# Refitting a two-helix minibinder on a BlaI/MecI/CopY family regulator

The target is a BlaI/MecI/CopY family transcriptional regulator from Bacillota, possibly only one domain of it. Members of this family typically repress genes by binding DNA. The binder is a 63-residue minibinder.

Target sequence: MKIEELPITELTIMKIIWDADRPMQLADIYAQTKDVYNKKWQYQTVSTYIRSLVRRGFLHMKQAGRAYDYTPAISEEAYLESIMGYMADFWGKKSLLCLASNLRENEQLTDEEIREIEEILDESEQQ

Starting binder sequence: MSRRERRRRAILRFLEIIAIILSRLIEAIEESGNFSGIDPKIYAPLSRSLNFLQNLLRIFFPR

The structures and the shifts in affinity described here are a computational model's predictions; none of them was measured.

## The site

The binder laid two helices across a mostly helical surface of the target. Its helix 1 was rich in arginine and faced target acids, including Glu81, Glu112, Glu113, Glu116, Glu119 and Glu123. On the same helix, binder residues Ile11 and Phe14 reached a greasy area around target residues Leu80, Met84, Leu99 and Ile120. Binder helix 2 ran from Pro45 and Leu46, near target Phe90 and Trp91, to Ile59 and Phe60, near target Ile8, Leu11, Lys15 and Tyr37.

Each trial below changed one or two binder residues in the parent sequence, meaning the best design up to that point. A variant became the new parent only if it was predicted to bind better.

## Trial 1: Phe60→Arg

Phe60→Arg seemed to diminish predicted affinity. Phe60 sits near the end of binder helix 2, where its ring lay against target Lys15, Glu76 and Leu80. Arg60 kept only a marginal contact with Lys15. New salt bridges formed elsewhere, from binder Arg3 to target Glu119 and from Arg7 to Glu77, but they did not make up the difference. A likely reason is that a positive side chain beside Lys15 is a poor substitute for a greasy ring. The parent sequence stayed as it was.

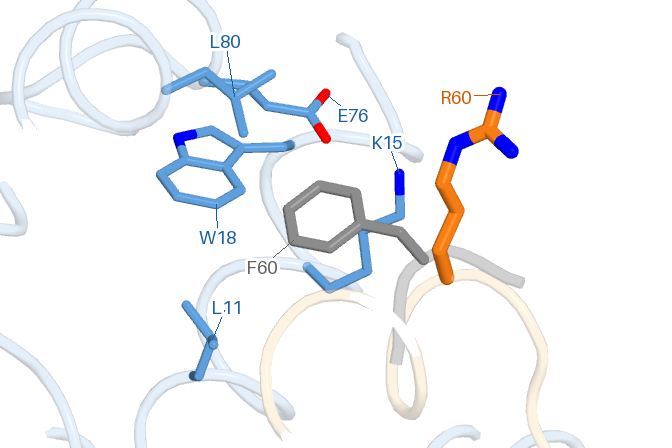
Close-up of Phe60→Arg, with the old side chain in gray, the new one in orange and target residues Leu11, Lys15, Trp18, Glu76 and Leu80 in blue. Only one of the repeated predictions is pictured each time, with dashes for its possible hydrogen bonds; the text goes by what most predictions agree on, which may be fewer bonds.

## Trial 2: Arg7→Lys + Phe60→Lys

Grafting Arg7→Lys + Phe60→Lys onto the parent sequence loosened its predicted grip on the target severely. In the parent, Arg7 on helix 1 formed salt bridges with target Glu81, Glu116, Glu119 and Glu123 and lay against Ile120, while Phe60 covered Lys15, Glu76 and Leu80. The model could not place the variant reliably, so there were no new contacts to read. Lysine keeps the charge at position 7 but has a smaller charged group, which may serve a cluster of acids less well. The trial cannot say which substitution did more harm, and neither was kept.

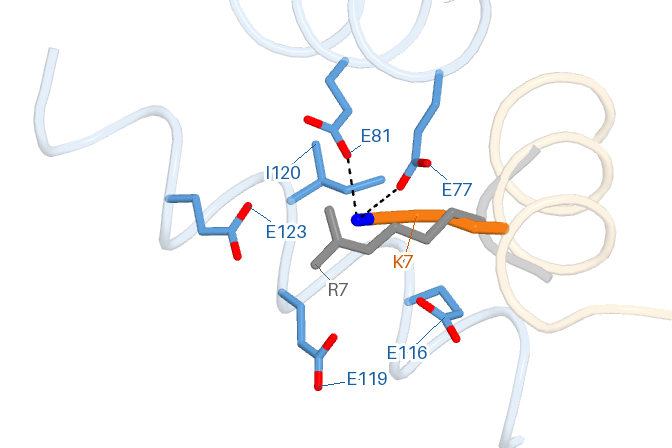
Close-up of Arg7→Lys, with target residues Glu77, Glu81, Glu116, Glu119, Ile120 and Glu123.

## Trial 3: Leu56→Phe + Phe60→Leu

The story with the Leu56→Phe + Phe60→Leu variant was that it was predicted to bind the target worse. Both positions are on binder helix 2. Leu56 had rested on target Leu11 and Ile83; Phe56 kept Leu11 but exchanged Ile83 for Tyr79 and Leu80. Leu60 touched only Lys15, giving up Glu76 and Leu80. The backbone hydrogen bond from binder Ile59 to target Tyr37 also disappeared. The smaller side chain at position 60 probably covered less of the target, though the paired changes cannot be separated. The parent sequence was unchanged.

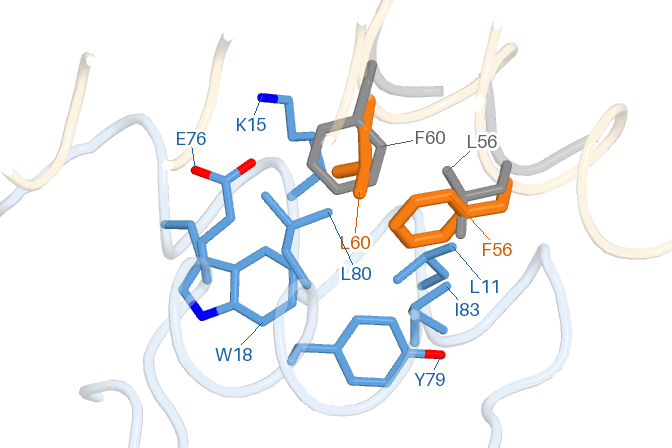
Close-up of Leu56→Phe and Phe60→Leu, with target residues Leu11, Lys15, Trp18, Glu76, Tyr79, Leu80 and Ile83.

## Trial 4: Leu15→Glu + Ile17→Arg

Leu15→Glu + Ile17→Arg raised a flag for a possible large loss of predicted affinity. Both residues lie on binder helix 1. Leu15 had packed against target Ile83, and Ile17 against Leu103, Gln108 and Leu109. No dependable placement emerged for the variant, so its contacts are unknown. The probable problem is that two charged side chains replaced two greasy ones beside largely nonpolar neighbors, but the trial does not show which mattered more. Neither was carried forward.

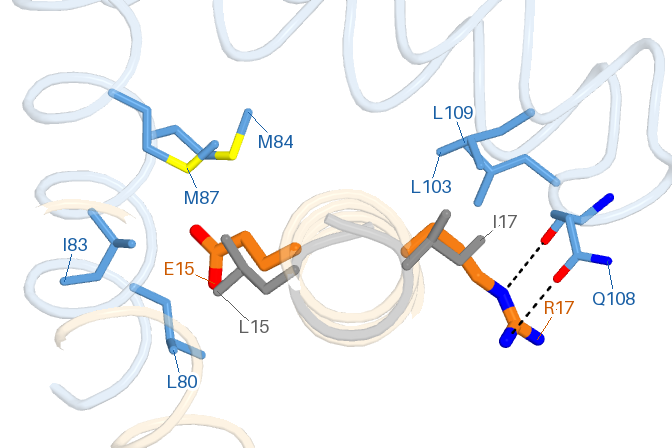
Close-up of Leu15→Glu and Ile17→Arg, with target residues Leu80, Ile83, Met84, Met87, Leu103, Gln108 and Leu109.

## Trial 5: Leu12→Ala

The Leu12→Ala variant was thought to leave this binder far less able to bind the target, again as a prediction. Leu12, on helix 1, made a single listed contact, with target Leu80. The model gave no trustworthy arrangement for the alanine version. Because this was the only substitution, the predicted loss belongs to position 12. Alanine has much less greasy surface to offer Leu80, although one lost contact hardly accounts for so large an effect. The parent sequence stood.

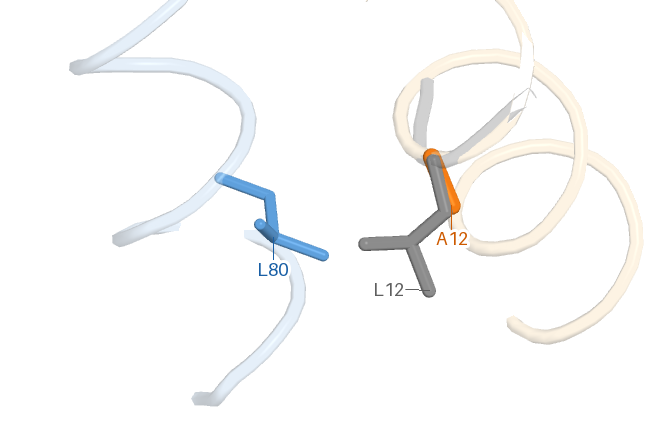
Close-up of Leu12→Ala, with target residue Leu80.

## Trial 6: Leu12→Trp + Leu56→Met

Leu12→Trp + Leu56→Met seemed to diminish predicted affinity, and by a large margin. Leu12 had packed on target Leu80 from helix 1, and Leu56 on Leu11 and Ile83 from helix 2. As with the alanine variant, the model failed to settle on a binding arrangement. Tryptophan is much bulkier than leucine and may not have fitted at position 12, but the methionine was present too, so this trial alone cannot assign the blame. Both substitutions were dropped.

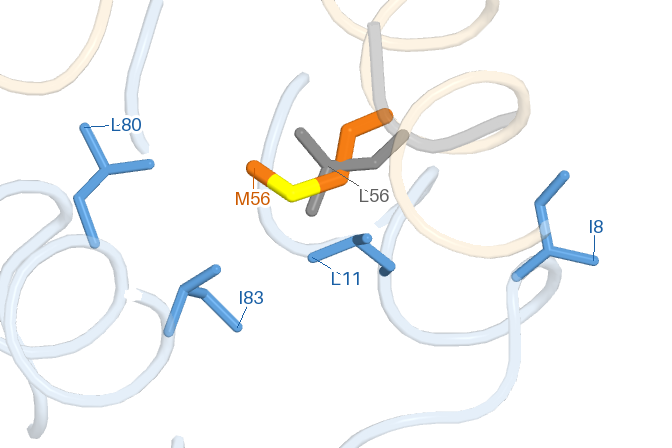
Close-up of Leu56→Met, with target residues Ile8, Leu11, Leu80 and Ile83.

## Trial 7: Phe52→Glu + Leu56→Met

Grafting Phe52→Glu + Leu56→Met onto the parent sequence left its predicted grip on the target about unchanged. Phe52, on helix 2, had packed on target Glu5 and Ile83; Glu52 held no lasting contact with the target. Met56 kept both of leucine's partners, Leu11 and Ile83, as might be expected of another flexible, greasy side chain. Nearby, binder Phe60 picked up Leu11 and Trp18, while Pro45 lost Phe90. These exchanges may have balanced out. With no predicted gain, the parent sequence remained.

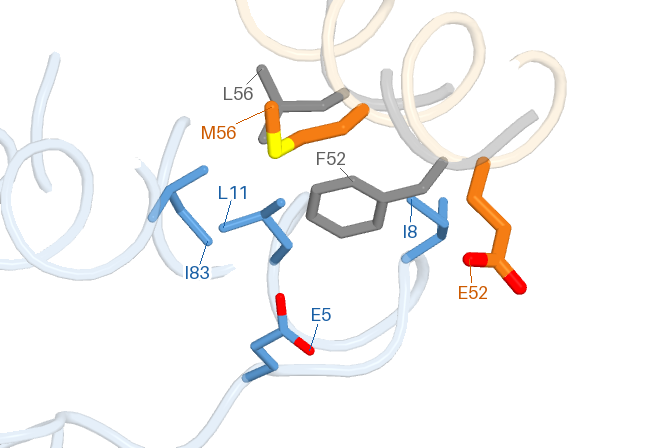
Close-up of Phe52→Glu and Leu56→Met, with target residues Glu5, Ile8, Leu11 and Ile83.

## Trial 8: Phe60→Trp

The story with the Phe60→Trp variant was that it was predicted to bind the target better. Trp60 kept phenylalanine's contacts with target Lys15, Glu76 and Leu80, then added Leu11 and Trp18 and a hydrogen bond to Glu76. The larger aromatic side chain probably covered more of this patch, and it has a polar NH that phenylalanine lacks. The substitution stood alone, so the predicted gain is its own. Trp60 entered the parent sequence.

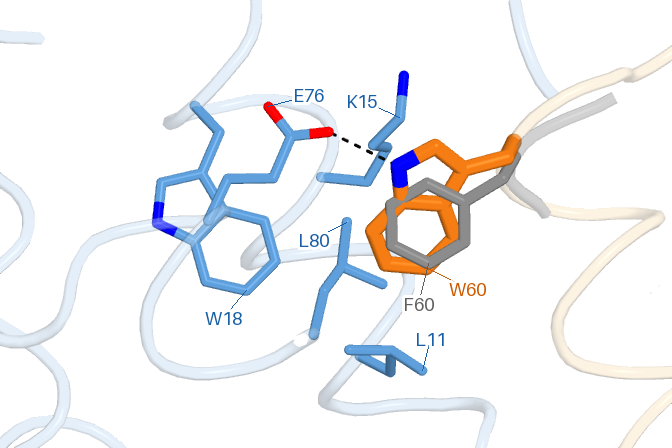
Close-up of Phe60→Trp, with target residues Leu11, Lys15, Trp18, Glu76 and Leu80.

## Trial 9: Asn55→Gln

Asn55→Gln was flagged as a possible no-op for predicted affinity. Position 55 is on helix 2, where asparagine packed on target Ile8, and glutamine did the same. The two side chains carry the same polar group and differ by one carbon in length, which fits the lack of a predicted effect. Asn55 was retained.

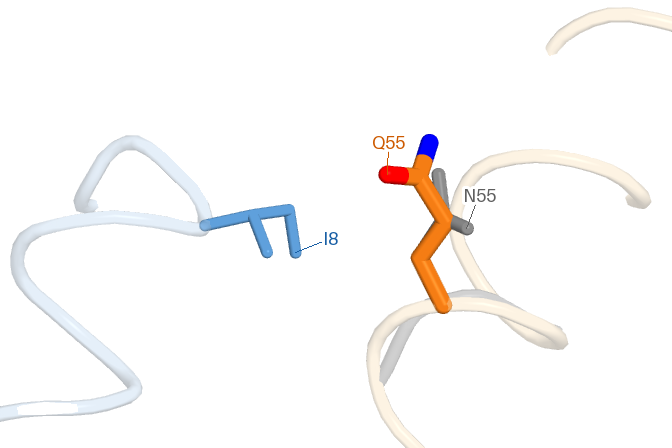
Close-up of Asn55→Gln, with target residue Ile8.

## Trial 10: Ile59→Leu + Trp60→Asn

The Ile59→Leu + Trp60→Asn variant was thought to leave this binder far less able to bind the target, by the model's estimate. Leu59 still packed on target Ile8, Leu11, Thr12, Lys15 and Tyr37, but the backbone hydrogen bond to Tyr37 was gone. Asn60 replaced tryptophan's broad packing on Leu11, Lys15, Trp18, Glu76 and Leu80 with a hydrogen bond to Lys15. A small polar side chain could not cover that surface, which is probably part of the loss. The share due to Leu59 is unknown. Ile59 and Trp60 stayed.

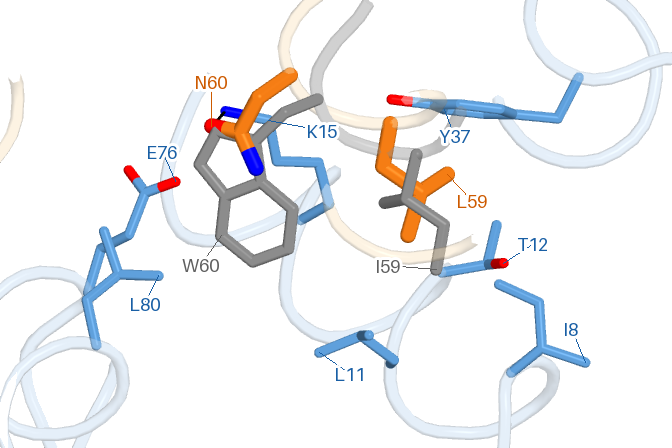
Close-up of Ile59→Leu and Trp60→Asn, with target residues Ile8, Leu11, Thr12, Lys15, Tyr37, Glu76 and Leu80.

## Trial 11: Arg4→Gln + Ile59→Trp

Arg4→Gln + Ile59→Trp seemed to diminish predicted affinity greatly. Arg4, on helix 1, had packed on target Glu77 and formed a salt bridge with it. Ile59 had packed among Ile8, Leu11, Thr12, Lys15 and Tyr37. The variant's position on the target could not be modelled with confidence. Glutamine has no charge to pair with Glu77, and tryptophan is far larger than isoleucine; either could have contributed. The parent sequence was left alone.

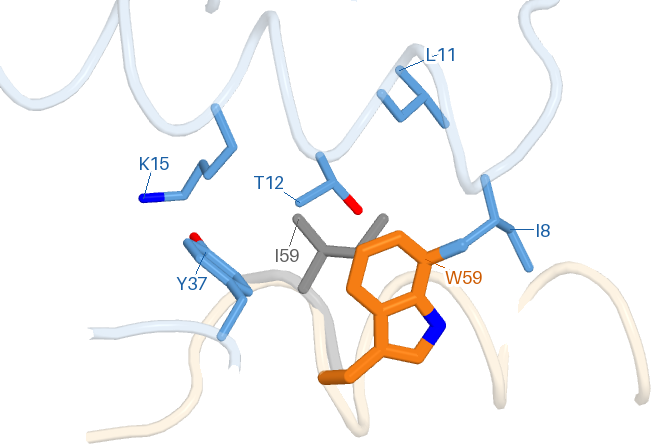
Close-up of Ile59→Trp, with target residues Ile8, Leu11, Thr12, Lys15 and Tyr37.

## Trial 12: Pro45→Ala + Arg63→Asn

Grafting Pro45→Ala + Arg63→Asn onto the parent sequence improved its predicted grip on the target. Yet the contacts hardly changed. Ala45, on helix 2, packed on target Phe90 just as proline had, and residue 63, at the binder's tail, had no stable contact before or after. Arg4 even lost its salt bridge with Glu77. The contacts therefore do not explain the predicted gain, nor can it be assigned to either substitution. Ala45 and Asn63 both joined the parent sequence.

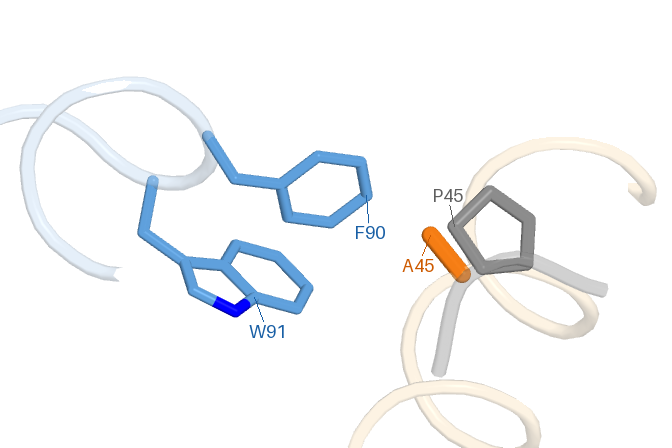
Close-up of Pro45→Ala, with target residues Phe90 and Trp91.

## Trial 13: Ser49→Asp + Ile59→Leu

The story with the Ser49→Asp + Ile59→Leu variant was that it was predicted to bind the target worse. Ser49, on helix 2, had packed on target Trp91 and hydrogen-bonded to it. Asp49 made only glancing contact with Met87, Phe90 and Trp91. Leu59 lost the packing on Lys15 and the backbone hydrogen bond to Tyr37. A negative charge probably suits the greasy surroundings of position 49 poorly, but Leu59 may share the blame. Ser49 and Ile59 were kept.

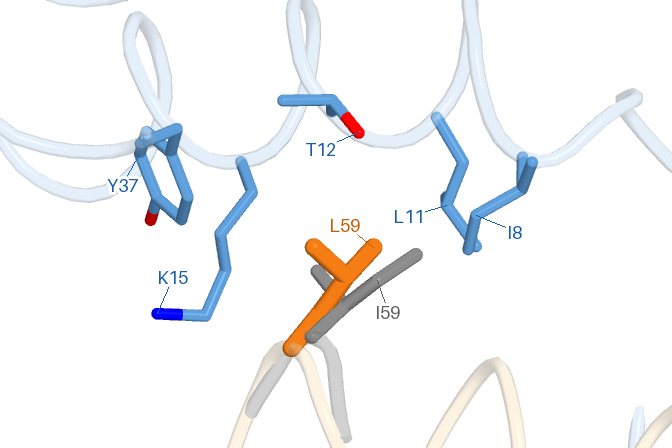
Close-up of Ile59→Leu, with target residues Ile8, Leu11, Thr12, Lys15 and Tyr37.

## Trial 14: Leu15→Phe + Ile17→His

Leu15→Phe + Ile17→His was flagged for a possible gain in predicted affinity. In the current parent, Leu15 only grazed target Ile83 and Met84; Phe15 packed on both and on Met87 as well. His17 kept isoleucine's contacts with Leu103, Gln108 and Leu109, and its side chain added a hydrogen bond to the backbone of Gln108. A larger greasy group at 15 and a polar ring at 17 both seem to suit their neighbors, though their shares in the predicted gain cannot be separated. Both were carried forward.

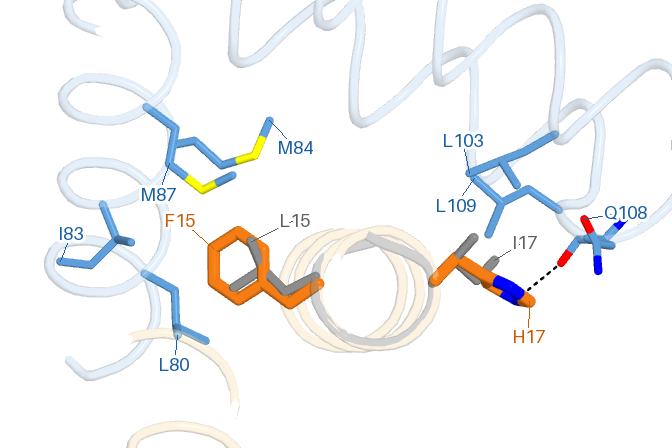
Close-up of Leu15→Phe and Ile17→His, with target residues Leu80, Ile83, Met84, Met87, Leu103, Gln108 and Leu109.

## Trial 15: Ala45→Trp + Ile59→Trp

The Ala45→Trp + Ile59→Trp variant was thought to leave this binder far less able to bind the target, as predicted. Trp45 touched the same target residues as alanine, Phe90 and Trp91, while neighboring binder residue Leu46 lost its packing on Trp91. Trp59 kept Ile8 and Tyr37 and gained Thr12, but lost Leu11, Lys15 and the backbone hydrogen bond to Tyr37. Excess bulk is a plausible cause at either position. Neither tryptophan was adopted.

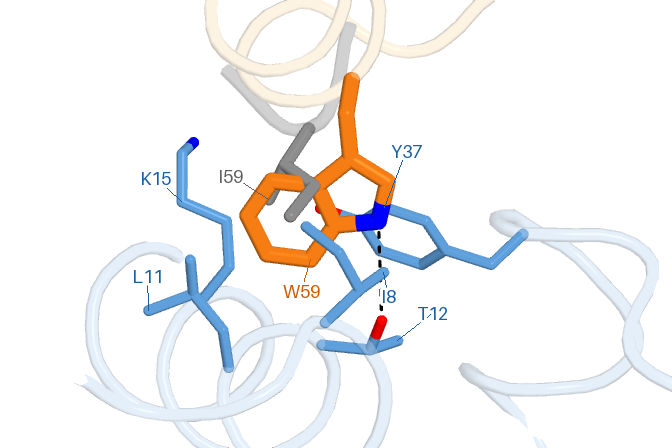
Close-up of Ile59→Trp, with target residues Ile8, Leu11, Thr12, Lys15 and Tyr37.

## Trial 16: Ile21→Val + Phe52→Tyr

Ile21→Val + Phe52→Tyr seemed to leave predicted affinity intact. Val21, on helix 1, packed on target Leu99 as isoleucine had. Tyr52 kept Glu5, exchanged Ile83 for Ile8, and hydrogen-bonded through its side chain to the backbone of Leu6 and to Tyr79. Meanwhile, the hydrogen bond between binder Ser49 and target Trp91 was lost, which may have offset those gains. The parent sequence did not change.

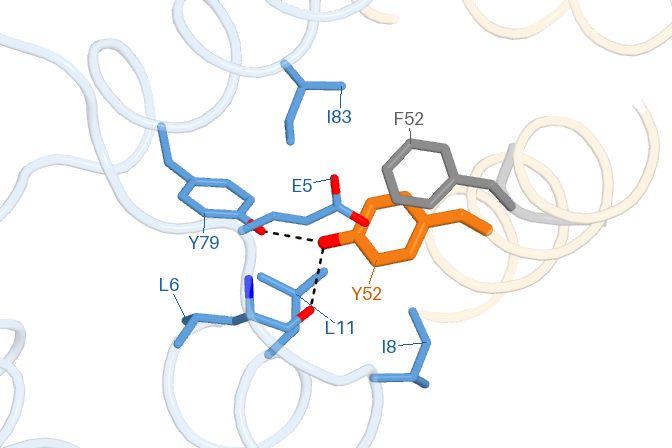
Close-up of Phe52→Tyr, with target residues Glu5, Leu6, Ile8, Leu11, Tyr79 and Ile83.

## Trial 17: Arg4→Lys + Phe52→Tyr

Grafting Arg4→Lys + Phe52→Tyr onto the parent sequence left its predicted grip on the target about unchanged. Lys4 packed on target Glu77 and formed a salt bridge with it, as a positive side chain can. Tyr52 again reached the Leu6 backbone and Tyr79, this time keeping both Glu5 and Ile83 and adding Ile8. The Ser49 hydrogen bond to Trp91 was missing once more. Arg4 and Phe52 stayed in the parent.

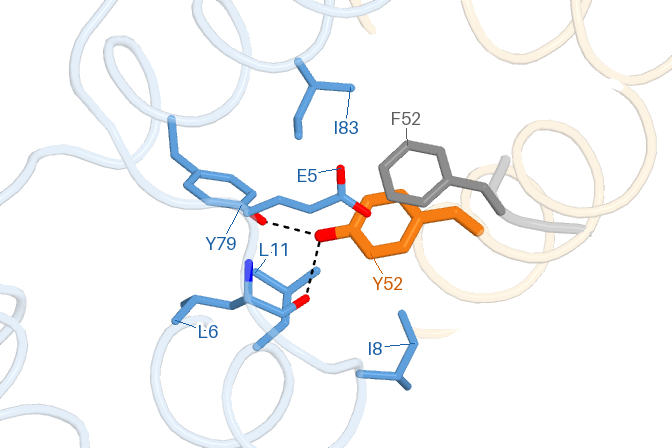
Close-up of Phe52→Tyr in the variant that also carried Arg4→Lys, with target residues Glu5, Leu6, Ile8, Leu11, Tyr79 and Ile83.

## Trial 18: Phe52→Tyr

The story with the Phe52→Tyr variant was that it was predicted to bind the target about the same. On its own, Tyr52 made the hydrogen bonds to the Leu6 backbone and Tyr79 and packed on Ile8, but gave up Glu5 and Ile83. Ser49 again lost its hydrogen bond to Trp91. New polar contacts probably just paid for lost ones. Phe52 remained.

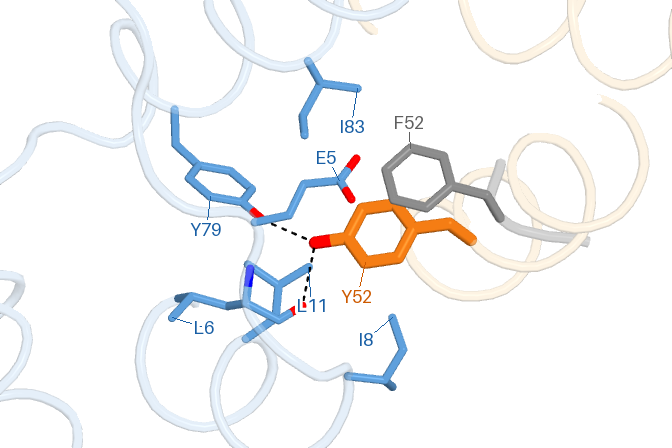
Close-up of Phe52→Tyr as a single substitution, with target residues Glu5, Leu6, Ile8, Leu11, Tyr79 and Ile83.

## The best design

The best design was the parent sequence left standing after Trial 18. It carried Leu15→Phe, Ile17→His, Pro45→Ala, Phe60→Trp and Arg63→Asn, and was predicted to bind far better than the starting sequence.

Final binder sequence: MSRRERRRRAILRFFEHIAIILSRLIEAIEESGNFSGIDPKIYAALSRSLNFLQNLLRIWFPN

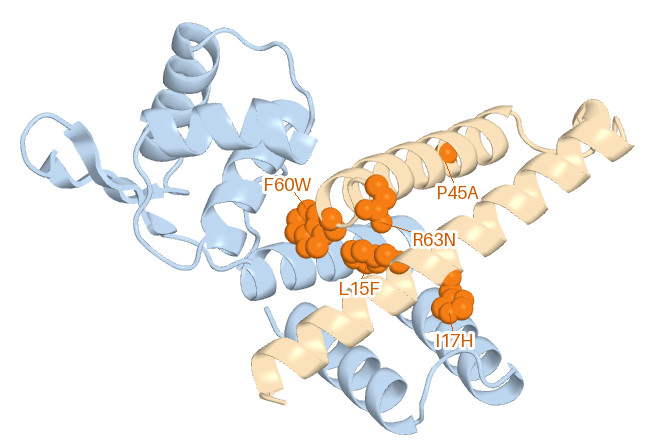
The whole final complex, with the target in pale blue, the binder in pale orange and the side chains that differ from the start as orange spheres.

## What this target wants from a binder

The predictions favor a large aromatic side chain at binder position 60, over target Leu11, Lys15, Trp18, Glu76 and Leu80. Tryptophan did best there, and the smaller or charged replacements all came with predicted losses, though only arginine was tested alone.

Position 12 favors leucine against target Leu80. Alanine alone was costly, and tryptophan failed in a pair whose other member, Met56, was tolerated elsewhere. Ile59 also looks worth keeping, since every variant with leucine or tryptophan there was predicted to be worse, but always alongside another change.

On helix 1, a large greasy side chain at 15 and histidine at 17 look favorable as a pair, while the charged pair Glu15 and Arg17 looks harmful. Arginines facing the target's acids are a sensible feature to preserve. Lysine was tolerated at 4, whereas lysine at 7 appeared only in a failed pair.

Near target Phe90 and Trp91, the predictions favor a small residue at 45 and serine at 49, with the doubt that both positions were tested only in pairs. Positions 52 and 55 look forgiving, so they are less promising places to seek affinity. Above all, the predictions advise against placing charge in greasy contacts, or bulk where a smaller side chain already fits.